The starting design is a nanobody (VHH) of 126 residues, modelled against acylphosphatase. Every structure and binding effect described here is a computed prediction, with no measurement behind it.

Target sequence: MQLYVLITGRVQGVGFRNFTQLNAKQLGINGYAKNLPNGKVEVVAEGDKSQLDALIALLKEGPRYARVDALEIDERPFTGDYETFGVRY

Starting design: EVQLQASGGGLVQAGGSLRLSCAASGRTFSTDATAWFRQAPGKEREFVTAILGKTIIFSYTDSVKGRFTISRDNAKNTVYLEMNSLKPEDTAVYYCATSRDSSFLSISEPGEVDYWGQGTQVTVSS

Predicted structure:
Amino acid sequence: MQLYVLITGRVQGVGFRNFTQLNAKQLGINGYAKNLPNGKVEVVAEGDKSQLDALIALLKEGPRYARVDALEIDERPFTGDYETFGVRY
Amino acid sequence: EVQLQASGGGLVQAGGSLRLSCAASGRTFSTDATAWFRQAPGKEREFVTAILGKTIIFSYTDSVKGRFTISRDNAKNTVYLEMNSLKPEDTAVYYCATSRDSSFLSISEPGEVDYWGQGTQVTVSS
Repeated sequence: MQLYVLITGRVQGVGFRNFTQLNAKQLGINGYAKNLPNGKVEVVAEGDKSQLDALIALLKEGPRYARVDALEIDERPFTGDYETFGVRY
Repeated sequence: EVQLQASGGGLVQAGGSLRLSCAASGRTFSTDATAWFRQAPGKEREFVTAILGKTIIFSYTDSVKGRFTISRDNAKNTVYLEMNSLKPEDTAVYYCATSRDSSFLSISEPGEVDYWGQGTQVTVSS
């Protein structure tokens, strides 16, 4: 399955995308993390339900200096379009 | 045992607003997932949205995006659904639901719900 996650808070400039990439790779999740112009972080994640649940829990906490105010999660069909987890700009 | 009381329904003209409340007894909402479902006459219950803990919101179903907002008041142990720009198609019985299993992805599935409230009727007239 694929999740589209929109993350609101103090989430840019705090290592959020690198935090996400490292944890996603350890969980075997493919996709990307991207900073948006409006100050939010966008995460696309493909994997199994249990892997994605684990990633959501990590995103809720965030890296050390982040403040995560909200996560908006949209479920989508698996695409197979991703072979790794990247950081996008 | 969890008891869920949904309230705030009623008759409203198209374009109007309502705020539904879901109050729980027997458990706190702080650790459980809480969802809103609705059932129009002759249709199956459909997922509307859910809140997990304090900060995680499942996406709203497409027909309500931008018009409905879910929120939680931990002090009152209550979850709200604010409904704006109501349409006749929103006419349904609205149910709040909760699950002891706090898996983030399970509450959107009707078969994974542990407890259903009695529901509150929302009727939107043109």

Residues are numbered sequentially along each chain, without an antibody numbering scheme. The nanobody engages the target with two loops. CDR2 runs alongside a target strand, where the binder's Thr55, Ile57 and Ser59 make backbone hydrogen bonds with the target's Leu71 and Ile73. CDR3 rests against a neighbouring helix: its Ser103 hydrogen-bonds to the target's Asp53, Phe104 lies on Ile56 and Ala57, and Leu105 fits among Leu3, Lys49, Leu52, Asp53, Ile56 and Glu75.

All mutations are in the binder. Each trial is compared with the parent sequence, the best design up to that point.

## Trial 1: I56P

The CDR2 mutation I56P is predicted to stabilize the complex. The isoleucine leaned on the target's Lys60, whereas the proline rests on Ala70 and makes a backbone hydrogen bond with Leu71. Proline restricts backbone rotation, so it may hold the loop in a shape suited to strand pairing. In CDR3, Leu105 gains contact with the target's Met1 but loses its backbone bond to Asp53. I56P enters the parent sequence.

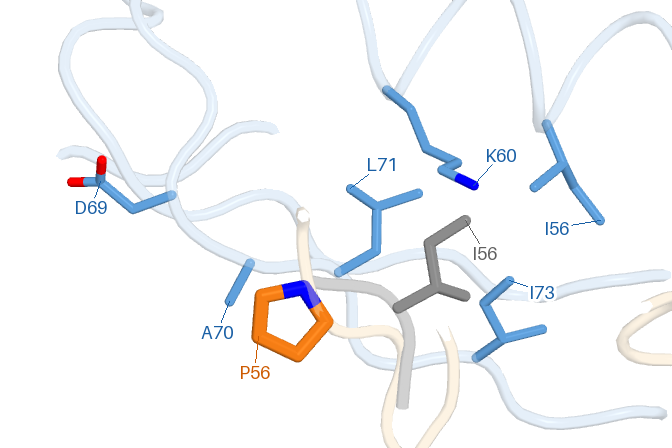
I56P, with the old side chain gray, the new one orange and target residues, including Lys60, Ala70 and Leu71, blue. Only one of the repeated predictions is pictured each time, with dashes for its possible hydrogen bonds; the text counts only contacts that most of the models share.

## Trial 2: T55N and P56G

With T55N and P56G, the nanobody is predicted to bind far more weakly. In the parent sequence, Thr55 touches the target's Val68, and Pro56 meets Ala70 and Leu71. The variant has no reliable bound position, so its contacts cannot be read. Exchanging a rigid ring for flexible glycine plausibly loosens the loop, but asparagine may share the blame. Both mutations are discarded.

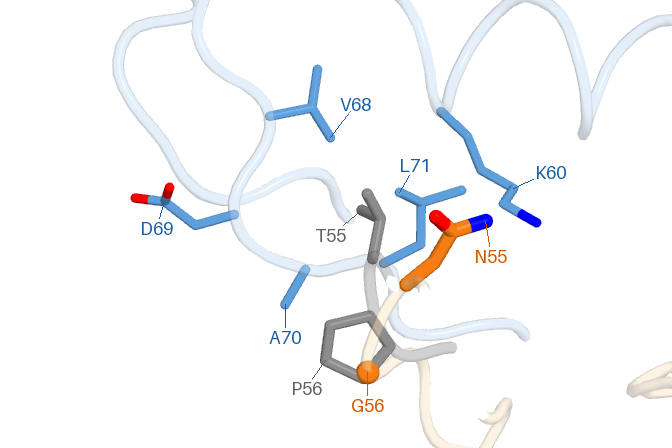
T55N and P56G laid onto the earlier design's pose, near the target's Val68, Ala70 and Leu71.

## Trial 3: L52Q and T55P

Together, L52Q and T55P are predicted to tighten binding. Where Thr55 reached only the target's Val68, Pro55 lies against Lys60, Val68 and Asp69. Position 52 of the binder makes no lasting contact as either leucine or glutamine. A second proline that stiffens CDR2 and covers more surface is an appealing explanation, although the two mutations are not separated. The gain comes even though Leu105 leaves the target's Met1 and the binder's Asp62 approaches the like-charged Asp74. Both mutations are carried forward.

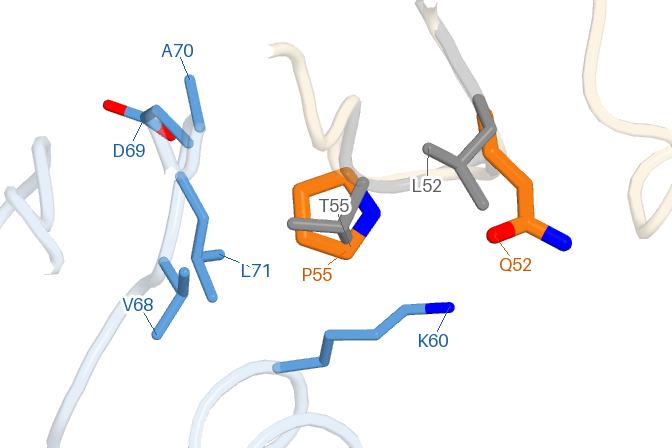
T55P and L52Q, with the target's Lys60, Val68 and Asp69.

## Trial 4: F58Q, S59G and S106D

The combination of F58Q, S59G and S106D is predicted to destabilize the complex severely. In the parent sequence, Phe58 pairs its backbone with the target's Leu71 and Ile73 and covers Glu72, Ser59 grazes Ile73, and Ser106 in CDR3 hydrogen-bonds to Lys49. No dependable binding mode emerges for the variant. Glycine generally weakens a strand, and Asp106 could be repelled by the target's Glu75 even with Lys49 nearby, but neither idea is tested alone. The parent sequence stands.

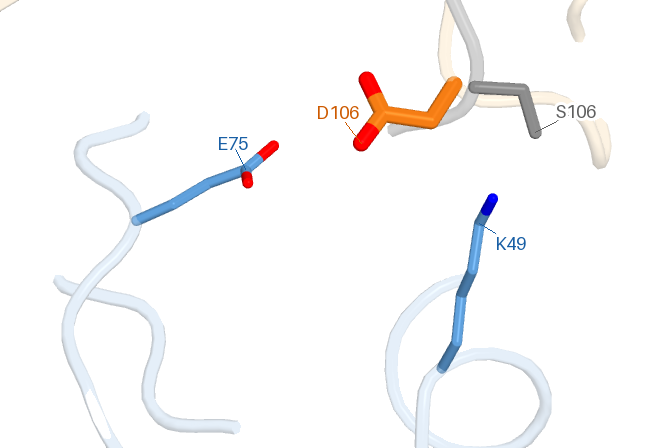
S106D laid onto the earlier design's pose, with the target's Lys49 and Glu75.

## Trial 5: P55L

P55L gives a nanobody that is predicted to bind more weakly. Leucine keeps the proline's contacts with the target's Lys60, Val68 and Asp69, and even adds Leu71. Since the wider contact brings no benefit, proline's value here probably lies in the backbone shape it imposes. Pro55 stays.

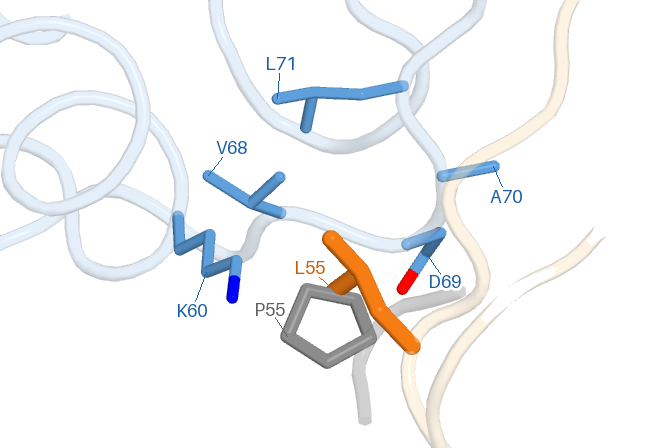
P55L beside the target's Lys60, Val68, Asp69 and Leu71.

## Trial 6: I57V, F58I and S108K

Introducing I57V, F58I and S108K is predicted to stabilize the complex. Val57 retains the isoleucine's contacts with the target's Lys60, Leu71 and Ile73 and adds the target's Ile56. Ile58 preserves the backbone bonds to Leu71 and Ile73 but gives up Glu72, which the binder's framework residue Tyr60 now covers. In CDR3, Ser108 only brushed the target's Glu75, while the longer, positive Lys108 forms a salt bridge with it.

Valine and isoleucine branch at the beta carbon and favor extended backbones, which suits strand pairing. Strand preference, packing and charge may all contribute, and all three mutations join the parent sequence.

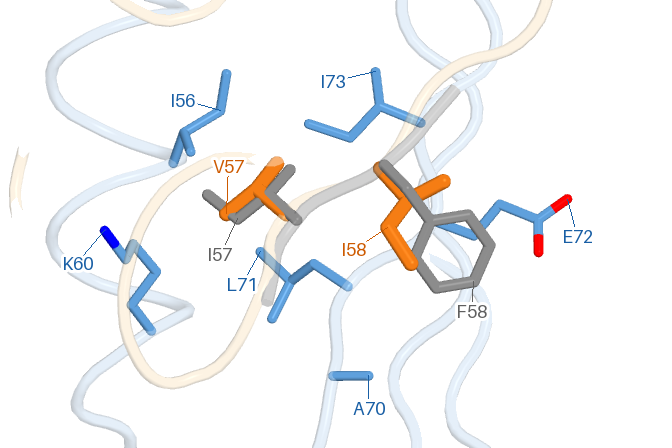
I57V and F58I, with the target's Ile56, Lys60, Leu71, Glu72 and Ile73.

## Trial 7: G53R, P56R and K108R

When G53R, P56R and K108R are combined, binding is predicted to weaken. Gly53 lightly touched the target's Lys60, and Arg53 finds no steady partner. Arg56 keeps the contacts with Ala70 and Leu71 and adds a backbone bond to Asp69, while Arg108 maintains the salt bridge to Glu75.

Elsewhere, the binder's Gln52 and Leu105 gain hydrogen bonds to the target's Lys60 and Asp53, respectively, but Val57 leaves the target's Ile56 and Tyr60 leaves Glu72. The lost packing and the removal of a proline may outweigh the new bonds. None of the arginines is kept.

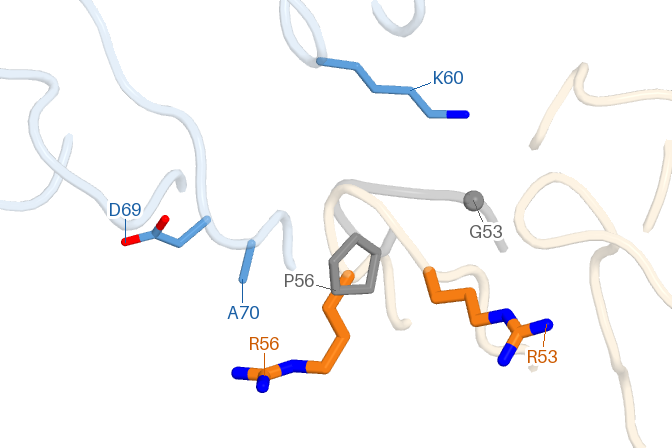
P56R and G53R near the target's Lys60, Asp69 and Ala70.

## Trial 8: P55K, S103G and L105Y

A variant carrying P55K, S103G and L105Y is predicted to bind much more weakly. It cannot be placed on the target with confidence. The mutations remove the proline against the target's Lys60, Val68 and Asp69, the serine bonded to Asp53, and the leucine nestled among Leu3, Lys49, Asp53 and Ile56. Tyrosine may be too bulky for that niche, and Lys55 may be repelled by the target's Lys60, but the causes are entangled. The parent sequence is unchanged.

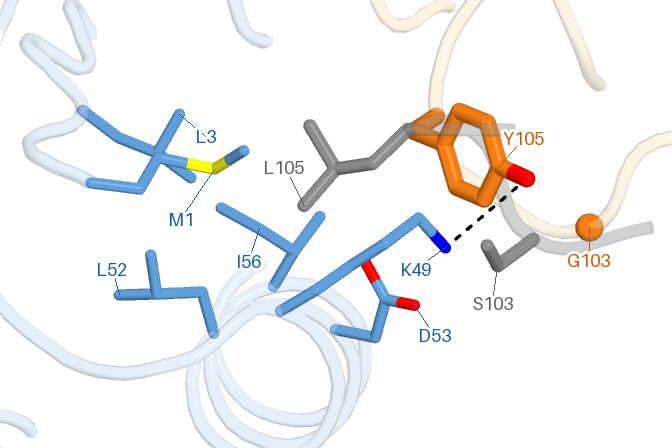
L105Y and S103G, with the target's Leu3, Lys49, Leu52, Asp53 and Ile56.

## Trial 9: S103G

On its own, S103G leaves predicted binding about the same. Glycine cannot make the serine's side-chain hydrogen bond to the target's Asp53, but the backbones of the binder's Phe104 and Leu105 now bond to that residue and appear to compensate. This suggests that the large loss in trial 8 owes more to P55K, L105Y or both. Ser103 is retained.

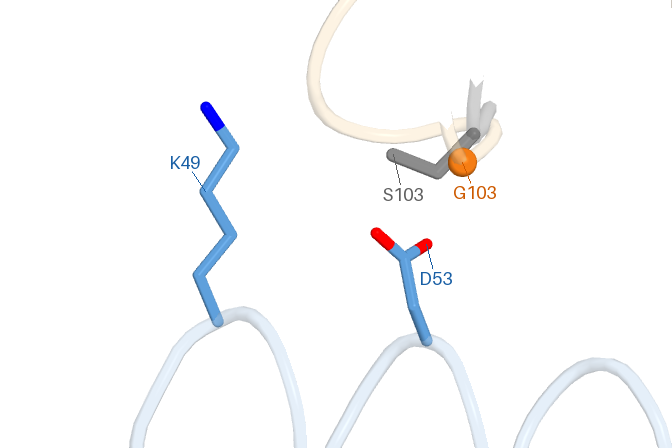
S103G beside the target's Lys49 and Asp53.

## Trial 10: D32Y and F104Y

Pairing D32Y with F104Y is predicted to destabilize the complex. Position 32, in CDR1, has no steady target contact before or after. Phe104 rested on the target's Ile73, whereas Tyr104 lies on Ile56 and Lys60 and hydrogen-bonds to the lysine. Meanwhile, the binder's Ser59 loses its bond to the Ile73 backbone, and Ser106 loses its bond to Lys49. These losses may matter, as may an indirect effect of Tyr32. Neither mutation is adopted.

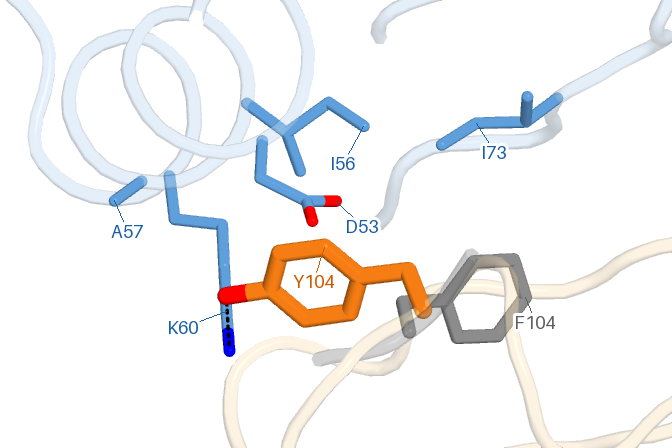
F104Y among the target's Ile56, Lys60 and Ile73.

## Trial 11: K54N and S103G

K54N with S103G makes little difference to predicted binding. Neither lysine nor asparagine at position 54 of CDR2 holds a target contact. Gly103 again barely reaches the target's Asp53, and the backbones of Phe104 and Leu105 again bond to it instead. The parent sequence remains in place.

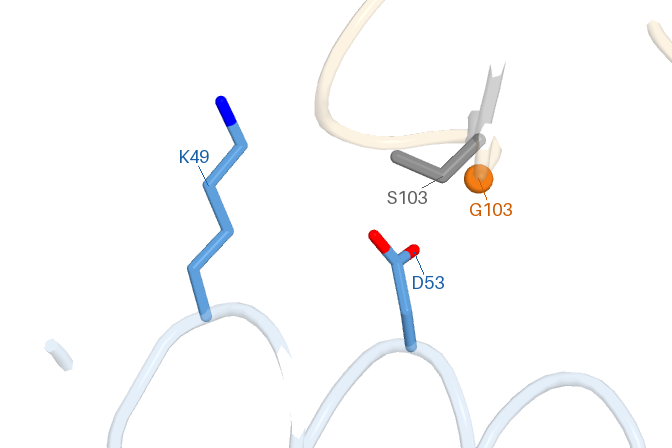
S103G in the double mutant, with the target's Lys49 and Asp53.

## Trial 12: K54N

With K54N alone, the complex is predicted to be about as stable as before. The asparagine skims the target's Lys60, where the lysine had no lasting partner. Removing this positive charge evidently matters little, probably because it lies at the edge of the interface. Lys54 stays.

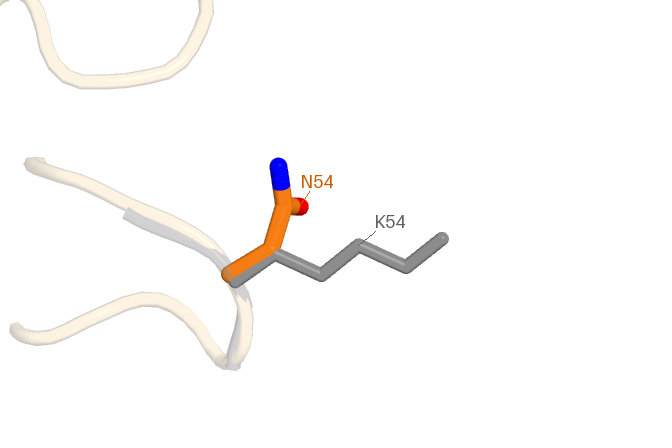
K54N, with no target residue close enough to be drawn.

## Trial 13: S103Q

S103Q is predicted to leave binding essentially unchanged. Glutamine rests against the target's Asp53 without the serine's hydrogen bond, and the backbones of Phe104 and Leu105 bond to the aspartate once more. The binder's Lys65 also settles against the target's Asp74. Position 103 thus seems to tolerate both shorter and longer side chains, and the mutation is not taken up.

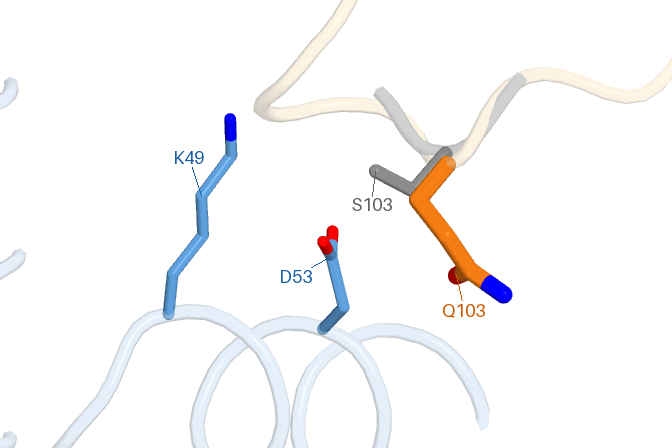
S103Q next to the target's Lys49 and Asp53.

## Trial 14: F104Y and V113Y

Combining F104Y with V113Y has no clear effect on predicted binding. Tyr104 leaves the target's Ile73 for Ile56, Ala57 and Lys60, hydrogen-bonding to Lys60 and, through its backbone, to Asp53. Position 113 of CDR3 makes no steady contact in either form. The binder's Ser59 exchanges its bond to Ile73 for simple packing, and Lys108 loses its salt bridge to Glu75.

Gains and losses may cancel. Tyr104 can evidently be tolerated, so the loss in trial 10 may depend on D32Y. The parent sequence is retained.

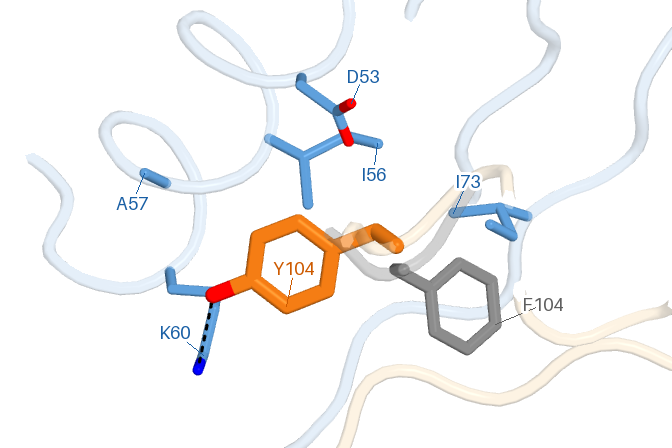
F104Y with the target's Asp53, Ile56, Ala57, Lys60 and Ile73.

## Trial 15: S59I

Weaker binding is predicted for S59I. The serine hydrogen-bonds to the backbone of the target's Ile73, while isoleucine has no hydroxyl and hardly touches that residue. The binder's Lys65 packs against Asp74, but Leu105 loses contact with the target's Ile56. Because trial 14 lost the same hydrogen bond without a net penalty, isoleucine's bulk and the disturbed packing may also contribute. Ser59 is kept.

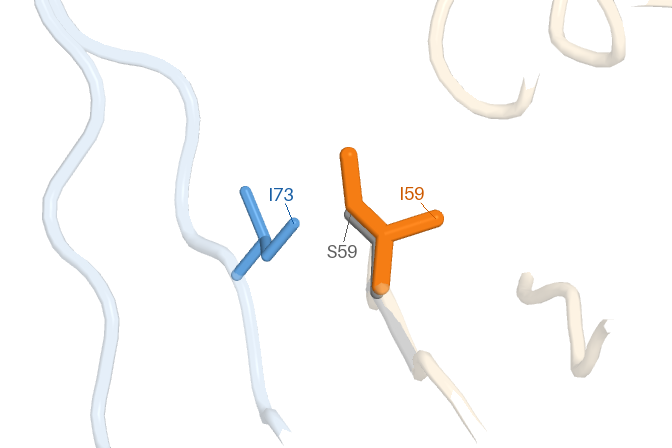
S59I beside the target's Ile73.

## Trial 16: P55E and S103G

The mutations P55E and S103G are predicted to destabilize the complex. Glu55 only grazes the target's Lys60, Val68 and Asp69, against which proline sat closely. Gly103 brings the familiar switch to backbone bonds with Asp53, while the binder's Tyr60 and Ser106 lose their contacts with Glu72 and Lys49. Since S103G alone is neutral, P55E is the likely cause: it frees the backbone and puts a negative charge near the target's Asp69. Both mutations are dropped.

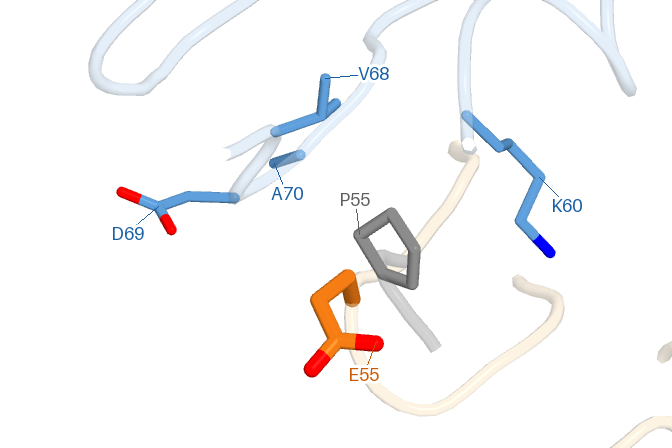
P55E near the target's Lys60, Val68 and Asp69.

## The final design

The best design is that of trial 6, carrying L52Q, T55P, I56P, I57V, F58I and S108K. It is predicted to bind far more tightly than the starting design, although its modelled interface is only moderately certain.

Final sequence: EVQLQASGGGLVQAGGSLRLSCAASGRTFSTDATAWFRQAPGKEREFVTAIQGKPPVISYTDSVKGRFTISRDNAKNTVYLEMNSLKPEDTAVYYCATSRDSSFLSIKEPGEVDYWGQGTQVTVSS

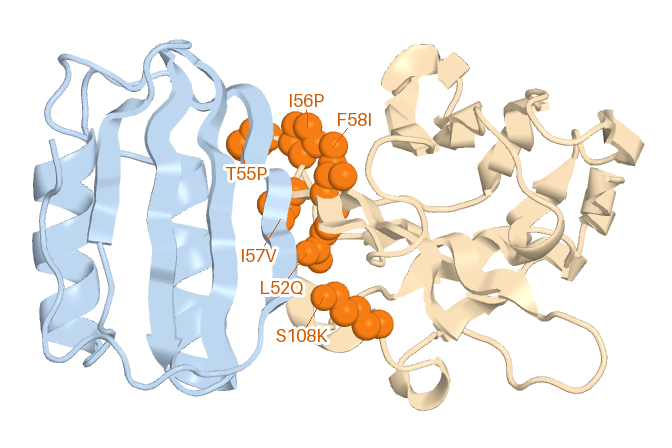
The whole final complex, with the target pale blue, the binder pale orange and side chains that differ from the start as orange spheres.

## What this target asks of a binder

The predictions favor a preshaped CDR2 that pairs its backbone with the target's Leu71 and Ile73. Prolines suit binder positions 55 and 56, against the target's stretch from Val68 to Ala70. Valine and isoleucine fit at 57 and 58, though they were introduced only as part of a group, and a small hydroxyl-bearing side chain is preferred to isoleucine at 59.

On the helix side, the best model places the binder's Leu105 among the target's Leu3, Lys49, Asp53 and Ile56, with an aromatic residue at 104 and Ser106 bonded to Lys49. Asp53 accepts hydrogen bonds from either Ser103 or the loop's backbone. Lys108 complements the target's Glu75, but the worth of that salt bridge alone is uncertain. Binder positions 54 and 103 tolerate the substitutions tried.

The clearest thing to avoid is replacing either proline, since every variant that does so is predicted to bind more weakly, even when it adds contacts. Glycine at 59, glutamine at 58, tyrosine at 105 and aspartate at 106 also call for caution, although each appears only alongside other mutations.